# Fitting a Helical Minibinder to a Glycosyltransferase-Like Domain

A protein surface that mixes oily side chains with charged and polar groups poses two problems at once. A partner has to cover the nonpolar area closely, and it has to compensate any polar group that it takes out of water. The mostly helical site considered here belongs to a glycosyltransferase subfamily 4-like N-terminal domain-containing protein from Gammaproteobacteria, and its partner was a 71-residue minibinder. All structures and binding outcomes were computed, and none was measured.

Target sequence: MGLKKVCIVAPIHIWDDVRVFKKQAVSLAKHGYDVTLIAKMPHELDKRTIDGVKLIRSKIAALGKIGRIIFIYKVFIQALQFKADIYHLHNPNTIPLVFLLKLFSKKVIYDTHEDYSKRLLFREWIPKRLRNVACKVVSTLEWLTANVTNRAIGTQDSVVKRLGKKAVLIGNSPRFNQSLIDRVDELKSEVSLKNDCFRLVYLGSINEPRGITDIVNSLERVNKERQVRLCLIGEISSNYLKILKALPGWKYVDFTGRLNQELAFAYVAQSDIGLIYIHDVGDHSSTDPNKLFEYMSFSKPYIASDFSSWKEKLEASKSGVFVKPAEPKLLAEAITQLAKNNDELERMGINGQLFVKSNNWEIEFLKLADIYSEIV

Starting binder: SEARRDLLRRLRPVLRPQVFPFDPEARRQLDRLEAAADAGDDGDDEGFRRFMRYAMRLWLGVIFLADFANQ

Predicted structure:
Amino acid sequence: MGLKKVCIVAPIHIWDDVRVFKKQAVSLAKHGYDVTLIAKMPHELDKRTIDGVKLIRSKIAALGKIGRIIFIYKVFIQALQFKADIYHLHNPNTIPLVFLLKLFSKKVIYDTHEDYSKRLLFREWIPKRLRNVACKVVSTLEWLTANVTNRAIGTQDSVVKRLGKKAVLIGNSPRFNQSLIDRVDELKSEVSLKNDCFRLVYLGSINEPRGITDIVNSLERVNKERQVRLCLIGEISSNYLKILKALPGWKYVDFTGRLNQELAFAYVAQSDIGLIYIHDVGDHSSTDPNKLFEYMSFSKPYIASDFSSWKEKLEASKSGVFVKPAEPKLLAEAITQLAKNNDELERMGINGQLFVKSNNWEIEFLKLADIYSEIV
Amino acid sequence: SEARRDLLRRLRPVLRPQVFPFDPEARRQLDRLEAAADAGDDGDDEGFRRFMRYAMRLWLGVIFLADFANQ
Repeated sequence: MGLKKVCIVAPIHIWDDVRVFKKQAVSLAKHGYDVTLIAKMPHELDKRTIDGVKLIRSKIAALGKIGRIIFIYKVFIQALQFKADIYHLHNPNTIPLVFLLKLFSKKVIYDTHEDYSKRLLFREWIPKRLRNVACKVVSTLEWLTANVTNRAIGTQDSVVKRLGKKAVLIGNSPRFNQSLIDRVDELKSEVSLKNDCFRLVYLGSINEPRGITDIVNSLERVNKERQVRLCLIGEISSNYLKILKALPGWKYVDFTGRLNQELAFAYVAQSDIGLIYIHDVGDHSSTDPNKLFEYMSFSKPYIASDFSSWKEKLEASKSGVFVKPAEPKLLAEAITQLAKNNDELERMGINGQLFVKSNNWEIEFLKLADIYSEIV
Repeated sequence: SEARRDLLRRLRPVLRPQVFPFDPEARRQLDRLEAAADAGDDGDDEGFRRFMRYAMRLWLGVIFLADFANQ
């Protein structure tokens, strides 16, 4: 008996994209589909199978407008050769393929990851007077596409409403991995932190835009009232490390450097509060708070930058505290207040883990599986 | 011809939600071409080719708008 065949088309995406490959393609393969992914990849990965997903290297676009037409045609022919039961197409670059595949009576899902129409309102290369028109043109294009497809997928409620009744919200929920948590719990006893003290942890890239200077500066103030140390885990440039070592608060820092994932999480699990205190620069305030979900998965309360998009998603869960970035005095006050009430910290940790258990990719995937079973 | 009839029938569901509300003459043209093909009358070759050029122009527009959306 042959499995139902799925062709996932993301021809300008890197093959190991989190949403396309690690969440969707891998989960579909585990769910019993014969999954092929057409994406950008090193040529040595072409035609290989990784995590149950067959990888096919996308064709290379030639320059210019004729080159774009040729690229779409080449990817279309490439996709047709699989004779898939479902074609799952990612983002607006695939819209011409949607129409071609529907012309050949294929079953098509259009999956749009962002609010591509609203992005145009903030593009500086577009004259201000034209931004609303550009937004409406792209919005209309996606609406037309969704009307032609079998089903459509968006990551935000506003986009799903705009796409119409064939659209379903399938968000970028974090993966929840109980096996990983159990393995980390076994490793916890092997992690030895130097002091039995109140422990902060930071796990991630270590640089100035990530607010590490502010965190270290806050430690001097906090330690006037009680003993608190920071476990600092991640990669750092030698120049920035010299800057941090010169700060008075550095004497309260236990720096590990880069660690493998399971060991790093073991340090997190032995800590009391996780920190993500990034500056409001670049696109930081519009990103998903992936590191917060990691702390929450290990039942660790957090102190995070007070971005409104993060607060809208997480504040009601009462799993942590939000503090204006770039304010070491405010950060120190938050640490001090949280350290006074172990019962509240424990409740926040429990709340955070319950949130992730209820709002994770494994649950979100069930919506995708339902769409697939409805179409086949 | 059989091939022409098949292609015209495939175009209808793709064009219906996007085109027919905005260009009802395109729907009438497709209706006429389909009826002729069903009756075995492929005599309006120029009408068929004009309609195919119209559909191709629409699809090329979609390519360039999709490109724009990615910027």

In the starting model, the binder's third helix supplied most of the interface, running from W59, against target I72, P96 and L100, to F68 and A69, near target V138. The first helix and the following loop lay against target F99, K102, L103 and L144. Each step mutated the best binder so far, called the current lead, and was compared with it.

## Step 1. L to E at position 65

The binder carrying L to E at position 65 was predicted to underperform the current lead. In the third helix, L65 had rested against target V137, a pairing of two aliphatic groups. The variant could not be placed reliably, so its contacts were unknown. A carboxylate is costly to remove from water and receives no compensation from valine, which may explain the loss. Leucine stayed.

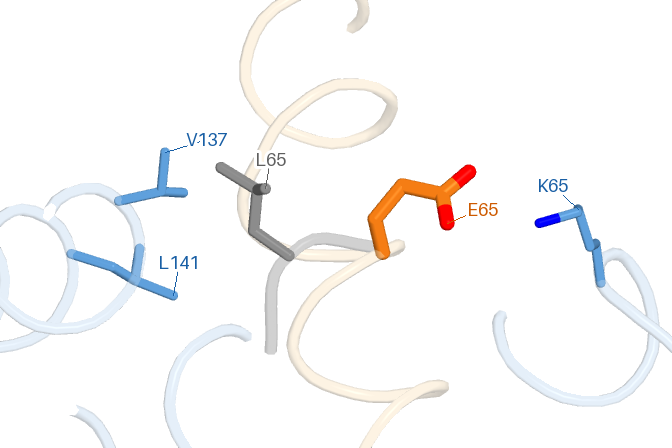
L to E at position 65, overlaid on the earlier pose, with the old side chain gray, the new one orange, and target K65, V137 and L141 blue. Here and below, any dashes link polar atoms that lie close in one sampled model; the text counts only contacts that most of the models share.

## Step 2. A to G at position 69

When A to G at position 69 was assessed, computed binding was weaker than that of the current lead. The methyl group of A69, late in the third helix, had touched target P92 and V138. No dependable pose emerged for the variant. Glycine removes that methyl and makes a helix less stable, and either effect could have contributed. Alanine was retained.

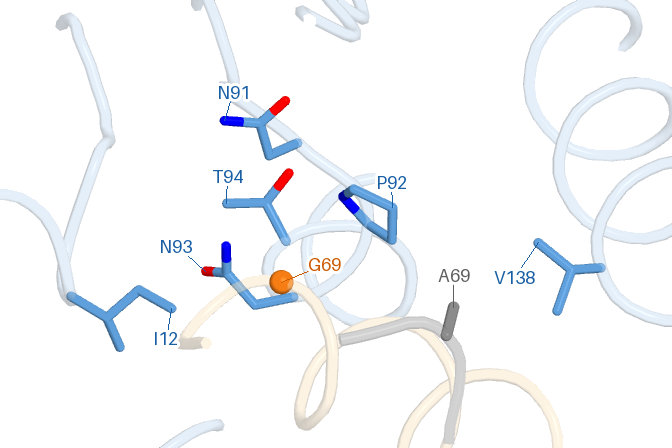
A to G at position 69, overlaid on the earlier pose near target P92, N93 and V138.

## Step 3. R to E at position 10 and F to W at position 68

Carrying R to E at position 10 and F to W at position 68, the binder was expected to bind worse than the current lead. R10, in the first helix, had hydrogen-bonded to target S105 and the backbone of L103. F68, in the third, had nestled among target L120, W125, I126, A134 and V138.

The new arrangement was uncertain. Glutamate cannot donate hydrogen bonds as arginine does, and the larger indole might have crowded the pocket, but the two effects could not be separated. Both mutations were dropped.

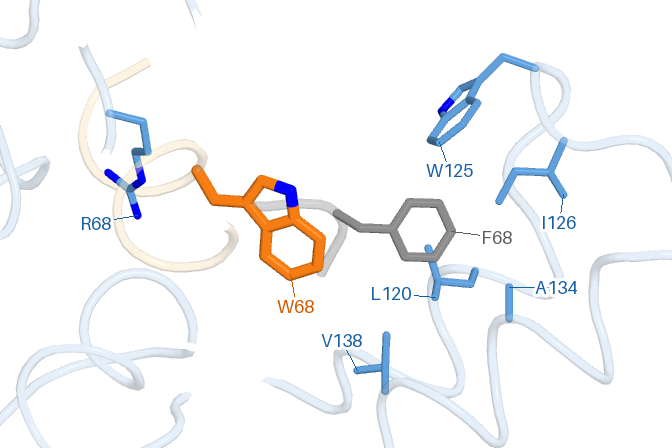
F to W at position 68, overlaid on the earlier pose among target L120, W125, I126, A134 and V138.

## Step 4. Q to L at position 71

Q to L at position 71 weakened predicted binding. The binder's terminal Q71 had lain against target W125 and used its backbone to hydrogen-bond with target R123. Leucine could in principle do both, and the variant had no trustworthy pose, so the contacts did not explain the result. The starting design remained the lead.

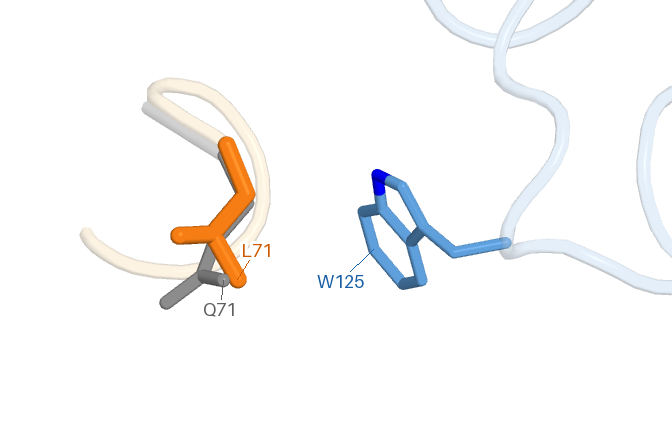
Q to L at position 71, beside target W125.

## Step 5. N to Q at position 70

The variant with N to Q at position 70 was modelled as a stronger binder than the current lead. At the end of the third helix, N70 had only grazed target P92, N93 and R119. Q70 settled against target I12 and N93 and hydrogen-bonded to Y116 and to both the side chain and backbone of N93. The backbones of binder Q70 and Q71 also bonded to target R119.

One extra methylene probably brought the amide within reach of these polar partners. The variant became the current lead.

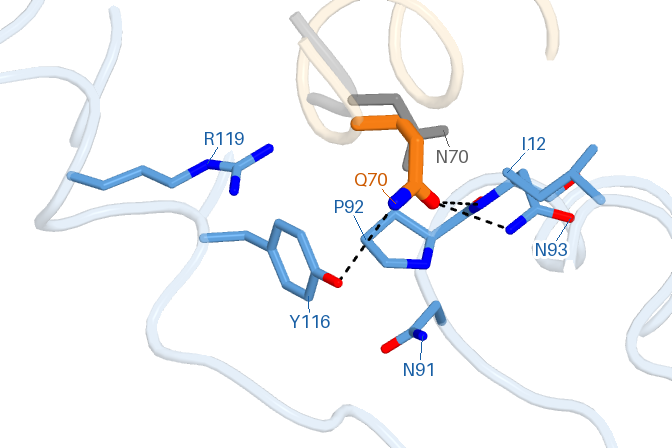
N to Q at position 70, with target I12, N93, Y116 and R119.

## Step 6. V to Y at position 14 and F to Y at position 68

V to Y at position 14, together with F to Y at position 68, appeared to impair computed binding. In the first helix, residue 14 kept target F99 but exchanged K102 for V148. Y68 gained hydrogen bonds to target R123 and W125 while leaving A134 and V138. The pose shifted: binder W59 moved from target I72 toward F99, L141 and L144, and target L103 lost both its hydrogen bond from binder R10 and its contact with binder L11.

The new bonds apparently did not repay the disturbed packing, although neither tyrosine could be blamed alone. Neither was kept.

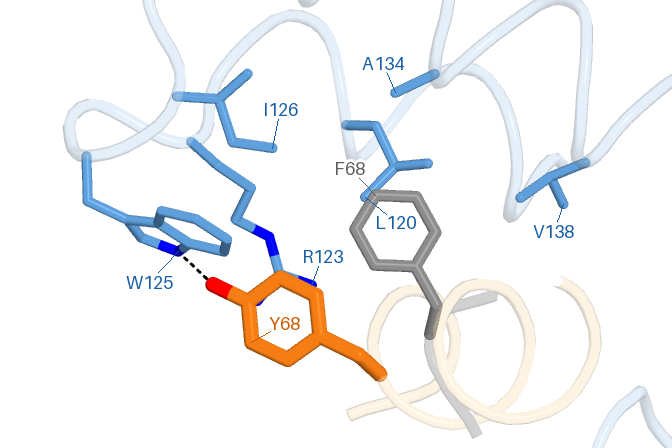
F to Y at position 68, with target L120, R123, W125, A134 and V138.

## Step 7. V to R at position 62

With V to R at position 62, the binder fell far short of the current lead in predicted binding. V62, in the third helix, had fitted against target I95, P96 and F99. No reliable placement was found for the variant. The likely difficulty was a long, charged side chain facing a nonpolar patch with little room and no countercharge. Valine stayed.

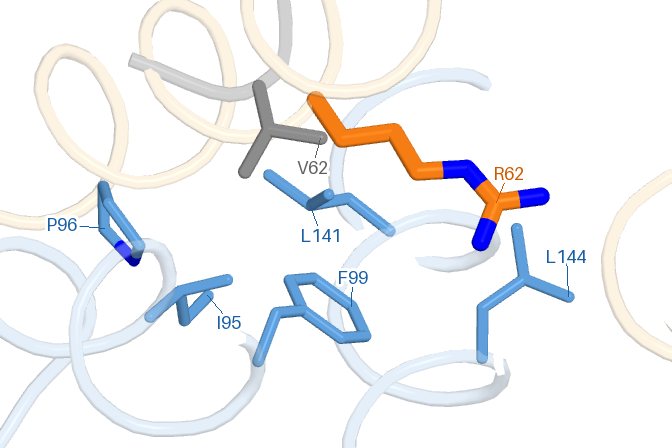
V to R at position 62, overlaid on the earlier pose near target I95, P96, F99 and L141.

## Step 8. I to L at position 63 and A to D at position 66

For I to L at position 63 combined with A to D at position 66, computed binding was far weaker than that of the current lead. Both third-helix residues had touched target P96, and I63 had also reached target I72. The variant's pose was unresolved. Burying aspartate against a proline ring seemed the greater chemical risk, but leucine's different branching was not tested separately. The pair was discarded.

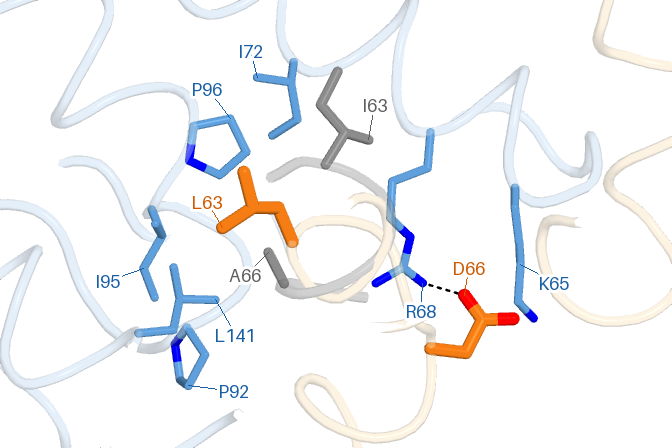
I to L at position 63 and A to D at position 66, with target I72, I95 and P96.

## Step 9. F to E at position 64 and A to L at position 66

Carrying F to E at position 64 and A to L at position 66, the binder was predicted to bind far worse than the current lead. In the third helix, F64 had leaned on target K65, and A66 on target P96.

Glutamate might have paired with the lysine, but there was no credible pose to show it. A second large loss involving position 66 suggested that space there was tight, although each came with another mutation. The lead was unchanged.

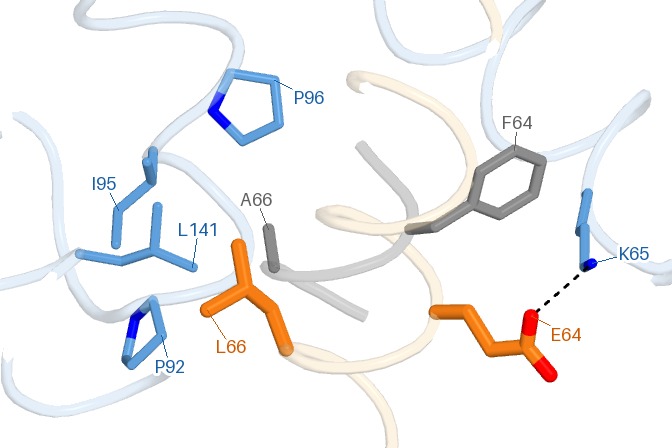
F to E at position 64 and A to L at position 66, with target K65, I95 and P96.

## Step 10. Q to L at position 18 and I to A at position 63

Q to L at position 18 and I to A at position 63 together strengthened modelled binding. In the loop, L18 touched target F99 and L144, as glutamine had. In the third helix, A63 kept target P96 and traded I72 for I69. Binder W59 made the same trade, while binder L60 lost target I69 and binder V62 lost target P96.

A smaller residue may have let the helix settle differently, or the loop may have fitted better; neither mutation was isolated. Both were carried forward.

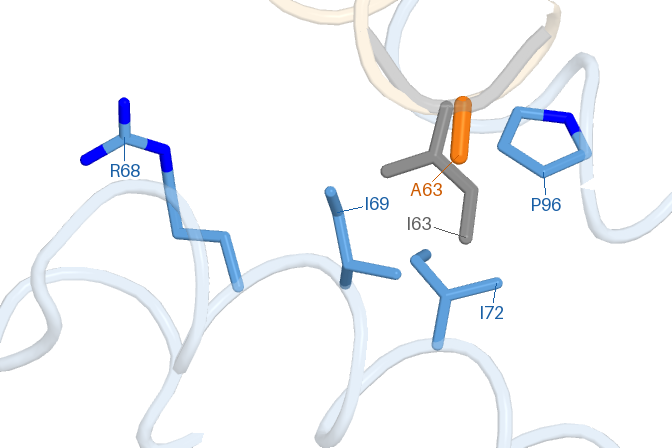
I to A at position 63, with target R68, I69, I72 and P96.

## Step 11. L to T at position 18 and F to L at position 64

The variant with L to T at position 18 and F to L at position 64 was a stronger predicted binder than the current lead. T18 preserved the loop's contacts with target F99 and L144. L64 met target K65, whereas F64 in the lead had touched target I69.

Binder W59 regained target I72, and binder D67 closed against target R68. Against this, binder V14 left target L103, A63 left target I69, and Q70 lost its hydrogen bond to target Y116. The benefit may have come from this redistribution, and the double mutant became the lead.

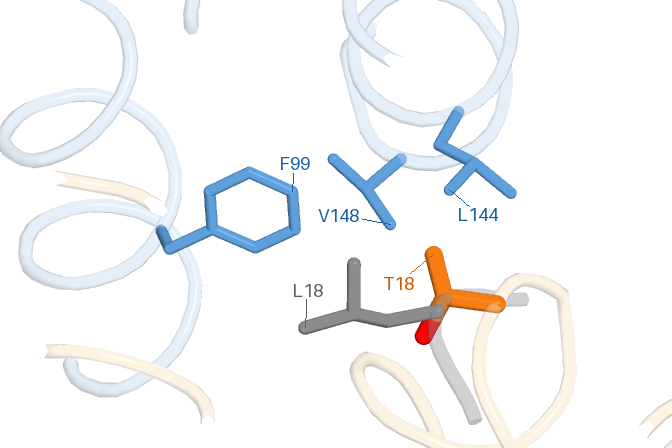
L to T at position 18, with target F99, L144 and V148.

## Step 12. T to L at position 18

T to L at position 18 appeared to impair predicted binding. This reversal isolated the loop residue and favored threonine when position 64 was leucine. Both side chains touched target F99 and L144. With L18, however, binder P17 lost its packing with target N147, V62 with target L141, and D67 with target R68, while A63 regained target I69. The compact threonine probably allowed better seating elsewhere, and it was retained.

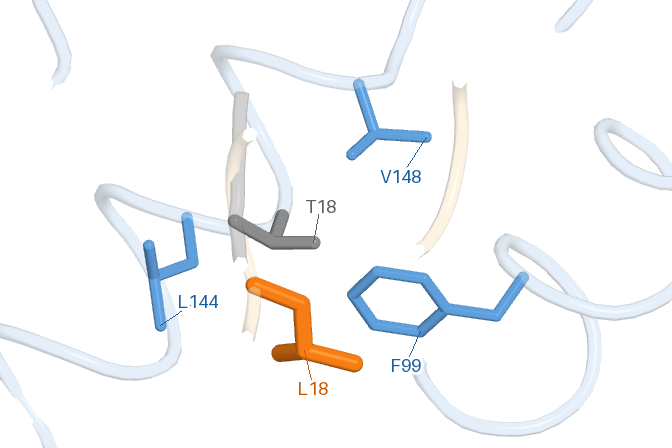
T to L at position 18, beside target F99, L144 and V148.

## Step 13. R to M at position 10

The binder carrying R to M at position 10 roughly matched the current lead in computed binding. M10 gave up arginine's hydrogen bond to the backbone of target L103 but still touched that residue and added target F104. Binder V14 also regained target L103. Extra nonpolar contact plausibly offset the missing bond. The lead kept arginine.

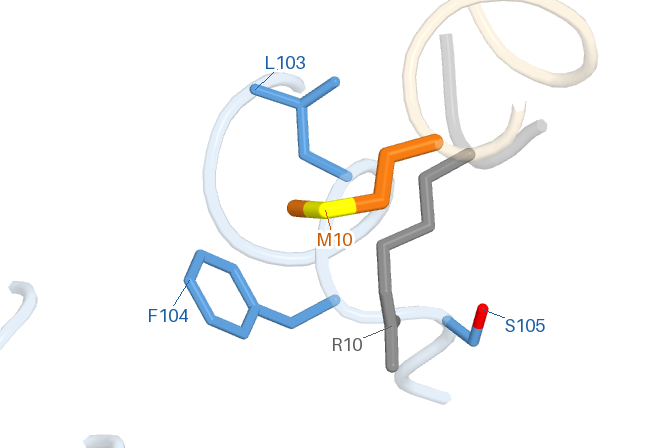
R to M at position 10, with target L103, F104 and S105.

## The resulting design

The best design was that of step 11, with predicted binding far better than the start. It carried Q to T at position 18, I to A at position 63, F to L at position 64 and N to Q at position 70.

Final binder: SEARRDLLRRLRPVLRPTVFPFDPEARRQLDRLEAAADAGDDGDDEGFRRFMRYAMRLWLGVALLADFAQQ

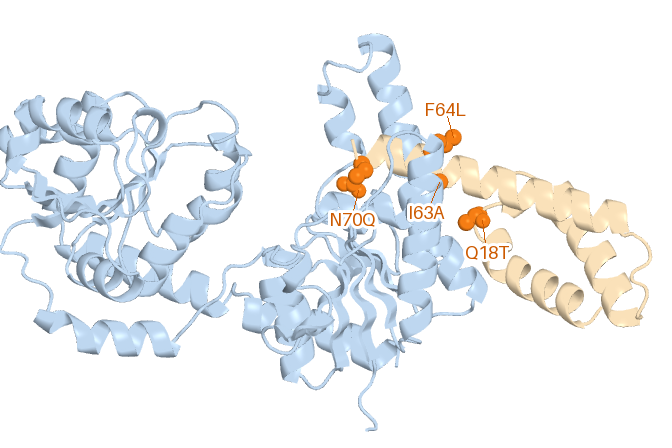
The whole final complex, with the target pale blue, the binder pale orange, and side chains differing from the start as orange spheres.

## What the target asked of a binder

The predictions favored a largely nonpolar face on the binder's third helix. W59 lay against target I69, I72, P96 and L100, and F68 among target L120, W125, I126, A134 and V138. Between them, V62 and L65 supplied aliphatic contacts, and the charged replacement tried at each was disfavored, severely at 62. Alanine was preferred to glycine at 69. The support for alanine at 63 and 66, leucine at 64, and phenylalanine over tyrosine or tryptophan at 68 came only from paired mutations.

Polar groups were favored where they reached partners: glutamine at 70 for target N93 and glutamine at 71 beside target R123 and W125, with the unvaried D67 forming a salt bridge to target R68. Binder position 18 did better with threonine than leucine, and position 10 accepted arginine or methionine. Overall, the models favored close packing and well-placed amides, and argued against putting charge on the hydrophobic face or adding hydrogen bonds at the expense of fit.